# Nanobody design against a DUF4873 domain-containing protein

Target, a DUF4873 domain-containing protein from Streptomycetaceae: MGTSSYEGPAMVLAGGLEIRVHAELTAETPRHGQTGWRGTLQAEEAGEDFESMHESHSGRLRLYDGREGAFTVTRAVQGFGRTTLRITGSGSIPF

Starting nanobody, numbered sequentially along the chain: QVQLVESGGGLVQPGRSLRLSCAASGYDLEGSYDAWYRQAPGKQRELVASISISGSTEYADSVKGRFTISRDNGKNTVYLQMNSLKPEDTAVYYCNVELDDYWGQGTQVTVSS

Co-folded model of the target and the binder:
């Protein structure tokens, strides 16, 4: 099928840090023949490192099977006792 | 151009139900993180319910067990089913899509005898 998505554990790699997250990712509808990706990240464990990710604005995401993709952080929202990051892929879809 | 239109608010007696709708145009809700917020007079806007990209839901403690958020991708609409309404639920309810990117204009809910 043409639907590409990922839901599951992943690792954020930023600034020498590794942060375990739950990732929900989806492919974007192509514009001008290019397919992008986006999604949300929520840390598995509370920590200041994840909450400060939006200051770095970028990172790499390593999926459960080892595939990696680069991303930028576009939003950070607090709710229900945790931070959710909205990300946009800055390269090829890793899933 | 993204537009979000909330509807379904009104005046109801305590204990009754309402279903709020947020119909989206110009944006596909099937891949979005959507939420309902509310704001009572003189209070700050608060997050009431959210539905994730995968469909997972979360609720504020004050509405757990009474409110249910859902999304109908075929109608490009997100809903808030509000049961067992209390006077404390009186507020303007706002639909929000993609974590603050897009907001509706709000729909008034008033729970009063």
């Amino acid at each position: 099928m043409g639907t590409s998505s990922y839901e599951g554990p992943a690792m954020v790699l930023a600034g020498g840090l590794e942060i375990r997250v739950h990732a929900e990712l989806t492919a974007e509808t192509p514009r001008h023949g290019q397919t992008g990706w986006r999604g949300t990240l929520q840390a598995e464990e509370a920590g200041e490192d994840f909450e400060s990710m939006h200051e770095s604005h970028s990172g790499r995401l390593r999926l459960y099977d080892g595939r990696e993709g680069a991303f930028t952080v576009t939003r950070a929202v607090q709710g229900f006792g945790r931070t959710t990051l909205r990300i946009t892929g800055s390269g090829s879809i890793p899933f | 151009q993204v537009q979000l239109v909330e509807s379904g608010g009104g005046l109801v007696q305590p204990g009754r139900s309402l279903r709020l709708s947020c119909a989206a145009s110009g944006y596909d809700l099937e891949g979005s993180y959507d939420a309902w917020y509310r704001q009572a007079p003189g209070k700050q806007r608060e997050l009431v319910a959210s539905i994730s990209i995968s469909g997972s839901t979360e609720y504020a403690d004050s509405v757990k067990g009474r409110f249910t958020i859902s999304r109908d991708n075929g109608k490009n609409t997100v809903y808030l089913q509000m049961n067992s309404l209390k006077p404390e639920d009186t507020a303007v309810y706002y639909c929000n899509v993609e974590l603050d990117d897009y907001w509706g204009q709000g729909t008034q809910v008033t729970v009063s005898s």

All structures and outcomes here came from a structure prediction model, and none was measured in the lab.

## CDR2 and its neighbouring loops

Trial 1 made Y27D, I53V and S56T in the starting nanobody, and predicted binding was far weaker. Binder I53 had rested against target E24 and G39, while Y27 only grazed target R38 and S56 had no steady partner. The model could not place the variant reliably. Valine may have been too short at 53, but no change was isolated.

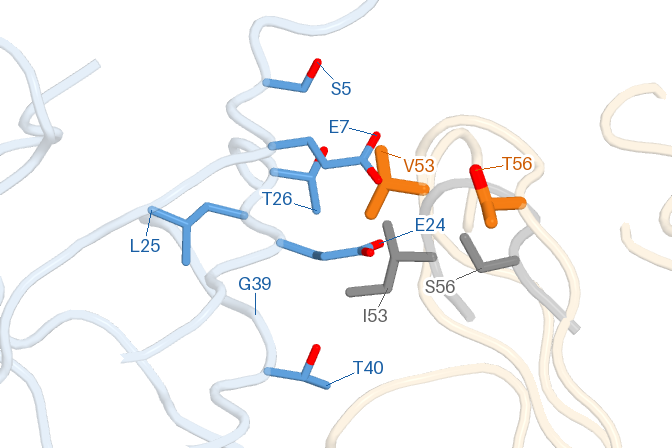
I53V and S56T near target E7, E24, T26 and G39, with old side chains gray, new ones orange and target residues blue. Each close-up shows one of several predicted models, with close polar atoms joined by dashes; a bond that most other predictions lack is treated as absent in the text.

Trial 2, S54A and S56R, ranked higher and became the working design. Binder A54 gave up serine's side-chain hydrogen bonds to target E7 and E24, but lay against both and kept the backbone bond to E24. Binder R56 only brushed target E7, H22 and E24, though its positive charge plausibly suited this acidic patch. Binder E98 also gained a backbone hydrogen bond to target R86.

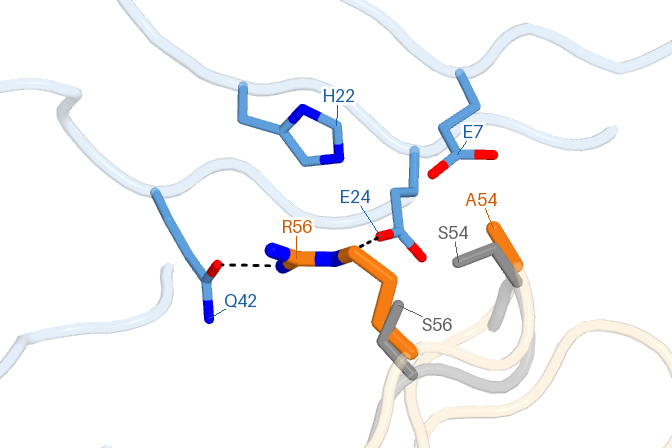
S54A and S56R beside target E7, H22, E24 and Q42.

## The face around target R38 and R86

With D28T and E98D, trial 3 was more likely to bind, by the model, and both changes were kept. Binder position 28 had no steady contact before or after. Binder D98 retained glutamate's salt bridge to target R38 and added one to target R86, which lost its bridge to binder D101. The shorter acid may have fitted better between the arginines.

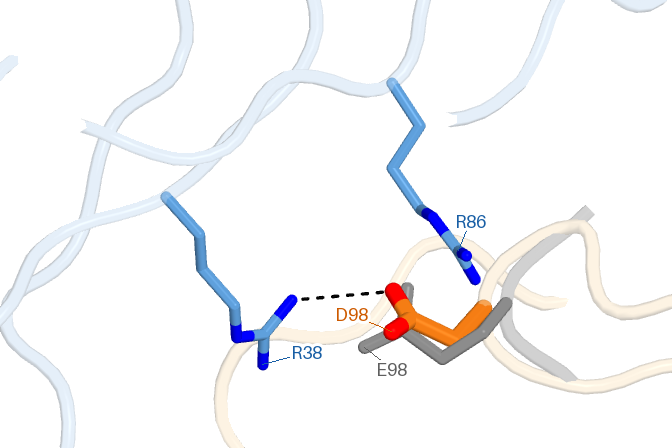
E98D with target R38 and R86.

Trial 4 combined S52A, A54G and D98S and ranked far lower. The changes removed the hydroxyl that bonded to target E24, the methyl beside target E7 and E24, and the charge that paired with target R38 and R86. Any of these losses could have mattered, and no dependable complex emerged to tell them apart.

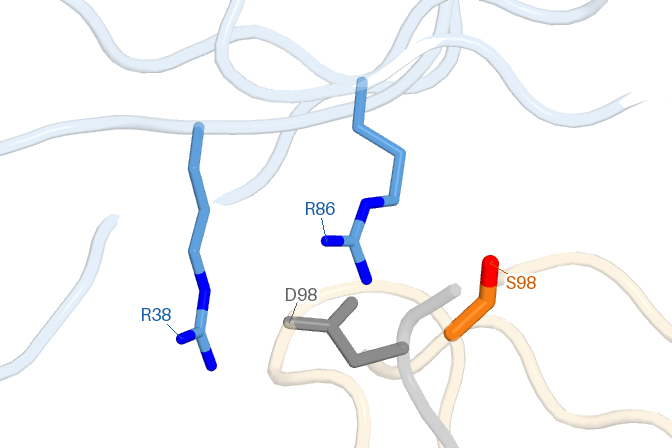
D98S with target R38 and R86.

G31N, I53F and L99V, in trial 5, were computed to be strongly unfavorable. Binder G31 had bonded through its backbone to target R38, I53 had fitted against target E24 and G39, and L99 had covered target V77. Crowding at 31 or 53 and reduced coverage at 99 were possible causes, but the variant's placement was uncertain.

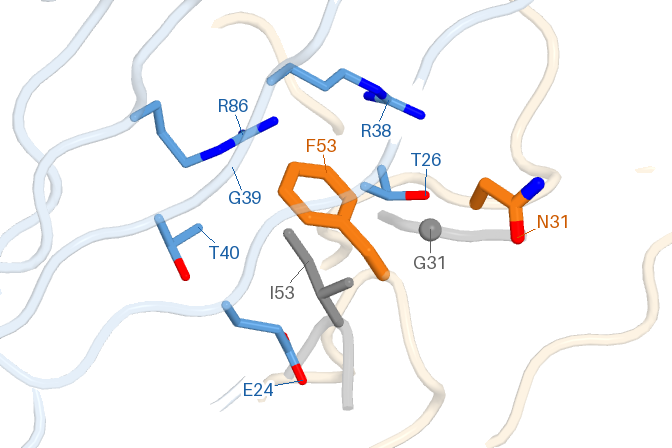
I53F and G31N among target E24, T26, R38 and G39.

Trial 6, G31A and D100N, left predicted binding about the same and was not carried forward. Binder A31 kept the backbone bond to target R38 and added contact with target T26, while binder Y33 reached target T84. Binder N100 lost aspartate's salt bridge to target R75. The gains and the loss may have cancelled.

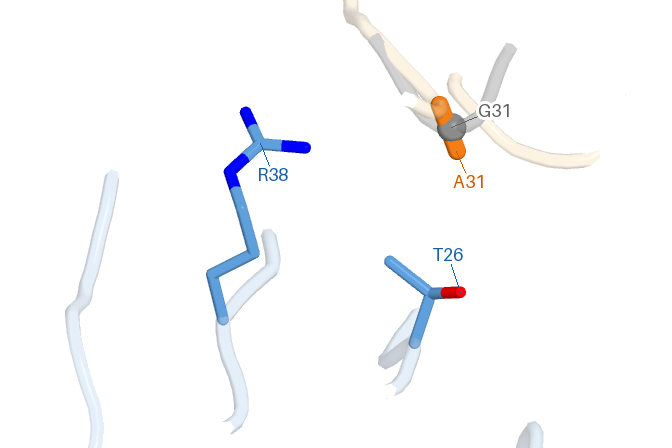
G31A next to target T26 and R38.

## The strand carrying target E24

Trial 7 introduced S52D, I53L and E58D, and the model judged binding far less likely. It found no reliable arrangement for the pair. Binder S52 had hydrogen-bonded to target E24, so an acid there probably met repulsion. Leucine also reshaped the side chain beside target G39, and shortening binder E58 may have cost its contact with target F80 and salt bridge to target R82.

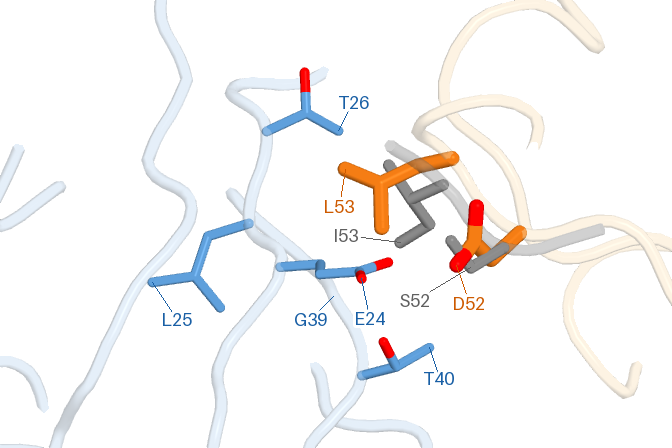
I53L and S52D near target E24, L25, T26 and G39.

I53H and Y59I ranked far lower in trial 8. Binder H53 lay against target E24 and L25 and hydrogen-bonded to their backbone, but lacked isoleucine's contact with target G39. Binder A54 lost target E7, while binder S50 gained target F80. Binder position 59 only skimmed F80 with either residue, so histidine was the likelier cause, despite its new hydrogen bonds.

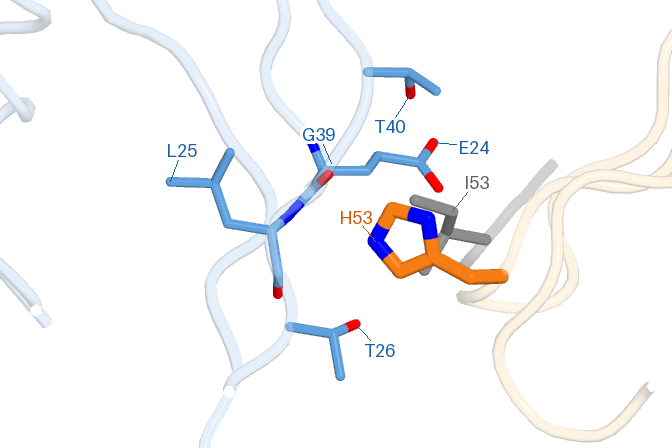
I53H among target E24, L25, T26, G39 and T40.

Trial 9 brought Y33R, L99G and D101N, with much weaker predicted binding. Binder R33 exchanged tyrosine's contact with target T40 for a salt bridge to target E24, but sat near the like charge of target R82. Binder S52 and A54 lost their hydrogen bonds to E24, with S52 turning to target E7. In CDR3, G99 and N101 both met target R75, but the salt bridge there and the cover over target V77 were gone. The new contacts apparently did not repay the disruption.

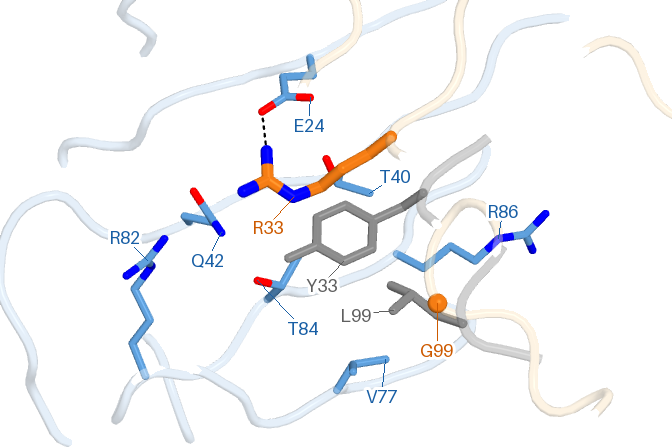
Y33R and L99G with target E24, T40, V77 and R82.

## CDR1 and the CDR3 contacts at target R75 and V77

In trial 10, E30S, G31A and D101E were computed to be favorable and entered the working design. Binder E101 kept the salt bridge to target R75 and also lay along that residue, and binder Y33 gained target T84. Binder S30 had no steady partner, and A31 only grazed target R38, where glycine had made a backbone bond. The longer acid at 101 was a plausible source of the gain, though it was not tested alone.

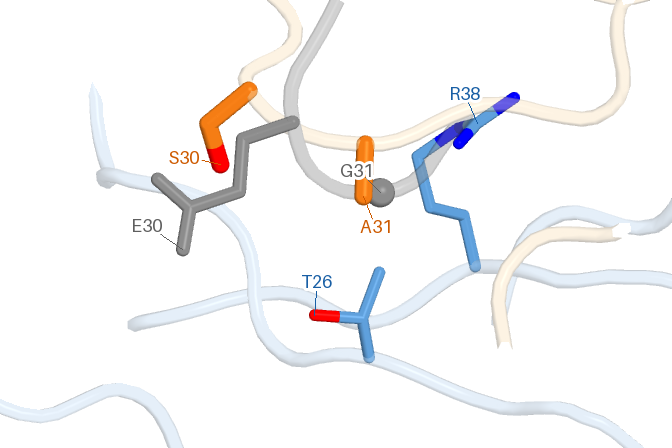
G31A and E30S near target T26 and R38.

Trial 11 added Y33E, Y59F and D100L, which strengthened predicted binding and were kept. Binder L100 settled against target V77, whereas aspartate had by then only brushed target R75 and R86. Binder E33 made less contact with target T40 and T84 than tyrosine had, and F59 stayed peripheral. Binder R56, D98 and L99 gained close contact with target H22, R86 and T84, respectively, while binder E101 lay less closely against target R75. A better nonpolar fit around CDR3 may have outweighed the losses.

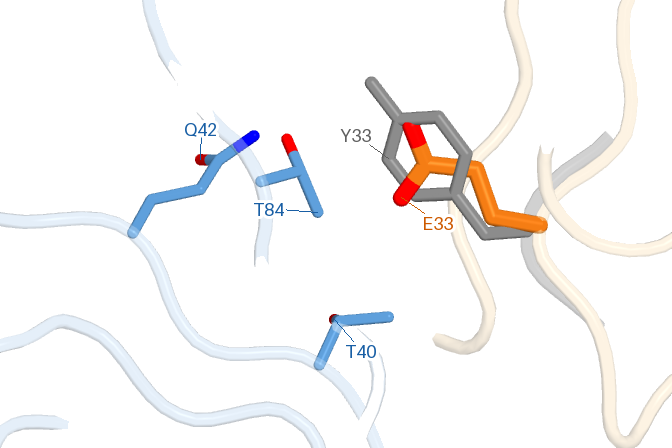
Y33E beside target T40, Q42 and T84.

## Charged patches facing CDR2 and CDR3

S52P, R56D and L100S made trial 12 far less likely to bind, by the model. No trustworthy complex was predicted. In the working design, binder S52 and R56 both engaged target E24, and R56 also hydrogen-bonded to target H22. Proline removed the hydroxyl, aspartate presumably repelled E24, and serine offered little nonpolar surface to target V77.

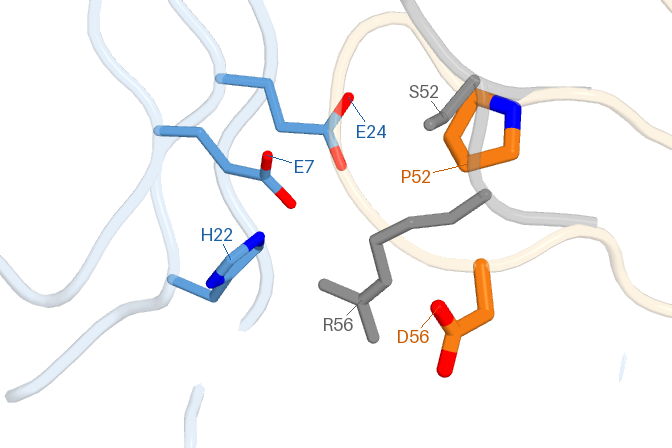
R56D and S52P laid onto the earlier design's pose, with target E7, H22 and E24.

Trial 13, F59L and D98Y, ranked far below the working design. The variant could not be positioned with confidence. Binder F59 had hardly met target F80, whereas D98 had bridged target R38 and R86. Replacing that compact acid with a bulky neutral ring was the likelier cause, consistent with the serine variant in trial 4.

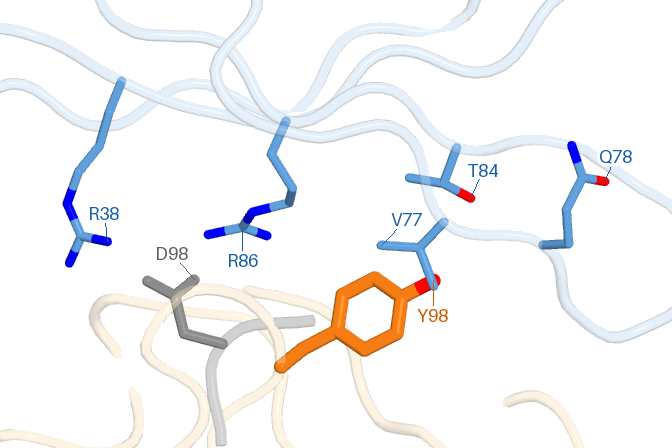
D98Y among target R38, V77, T84 and R86.

## The target loop at P30 and R31, and nearby CDR3

For trial 14, S52E, L99P and Y102L gave far weaker predicted binding. With the binding mode unresolved, only the old contacts offered clues. Glutamate at 52 would have faced the like charge of target E24. Proline probably disrupted binder L99's backbone bond to target R75 and its fit against target V77, T84 and R86. Leucine could not supply binder Y102's hydrogen bond to target R31.

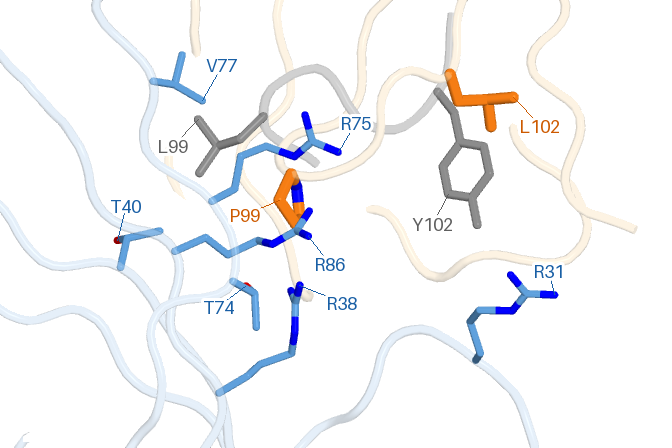
L99P and Y102L laid onto the earlier design's pose, with target R31, R75, V77 and R86.

Trial 15 paired T28N with E101D and was computed to be unfavorable. Binder T28 had come to rest against target E28 and P30, sharing a backbone hydrogen bond with P30, but N28 held no steady contact. Binder D101 lost glutamate's salt bridges to target R75 and R86. Binder D98, L99 and L100 also loosened, although A31 and E33 gained contacts. As in trial 10, reach at 101 seemed useful, but the loss at 28 could equally have contributed.

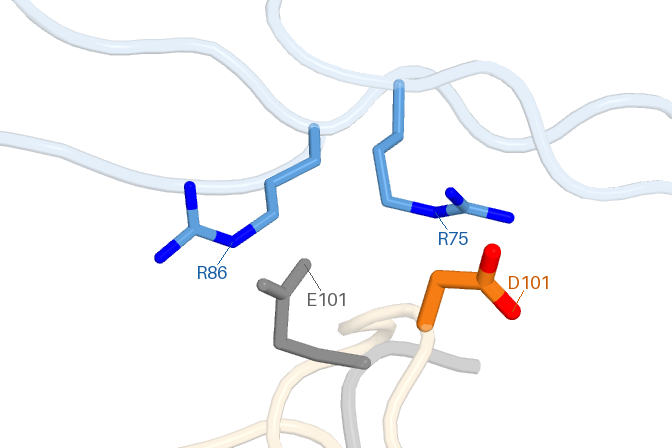
E101D with target R75 and R86.

Y27S, S52P and Y102F ranked far lower in trial 16. Binder Y27 had leaned on target P30 and R31, and the hydroxyls of binder S52 and Y102 had bonded to target E24 and R31, respectively. The changes removed that ring and both hydroxyls, which may explain why the model settled on no clear complex.

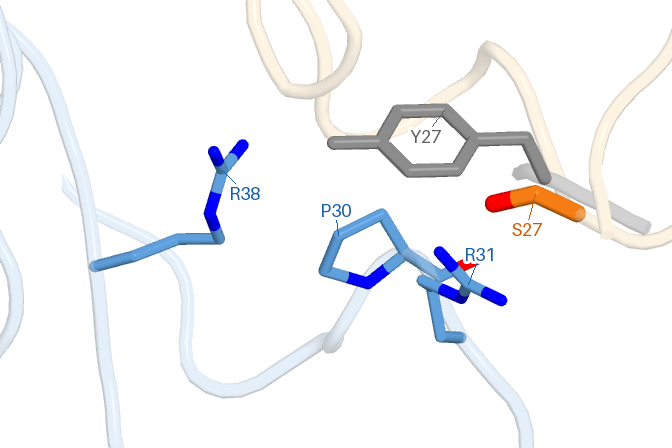
Y27S laid onto the earlier design's pose, with target P30, R31 and R38.

## The whole interface

The best design was that of trial 11, whose predicted interface was confident and which ranked far above the start. It carried D28T, E30S, G31A, Y33E, S54A, S56R, Y59F, E98D, D100L and D101E.

Final nanobody: QVQLVESGGGLVQPGRSLRLSCAASGYTLSASEDAWYRQAPGKQRELVASISIAGRTEFADSVKGRFTISRDNGKNTVYLQMNSLKPEDTAVYYCNVDLLEYWGQGTQVTVSS

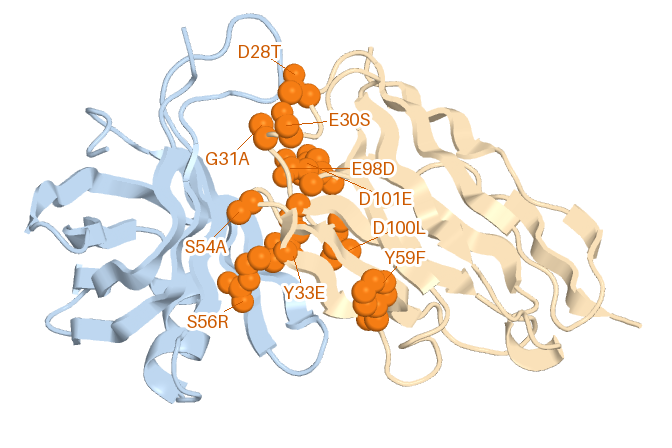
The final complex, with the target pale blue, the binder pale orange and side chains that differ from the start as orange spheres.

In CDR3, the predictions favored acids flanking nonpolar residues: a short acid at 98 for target R38 and R86, leucines at 99 and 100 over target V77, and a longer acid at 101 for target R75 and R86. In CDR2, they favored serine at 52, isoleucine at 53, a small residue at 54 and arginine at 56, all gathered around target E24.

At the edges, the favored design met the target's E28 to R31 loop with binder Y27, T28, S30, A31 and Y102. Binder L47 and E58 lay against target F80, with E58 also pairing with target R82.

The predictions disfavored variants that put acids at binder 52 or 56, replaced S52, I53 or L99, or removed the charge at 98. Because every trial combined changes, these preferences were inferred from recurring patterns, and none was established for a single residue.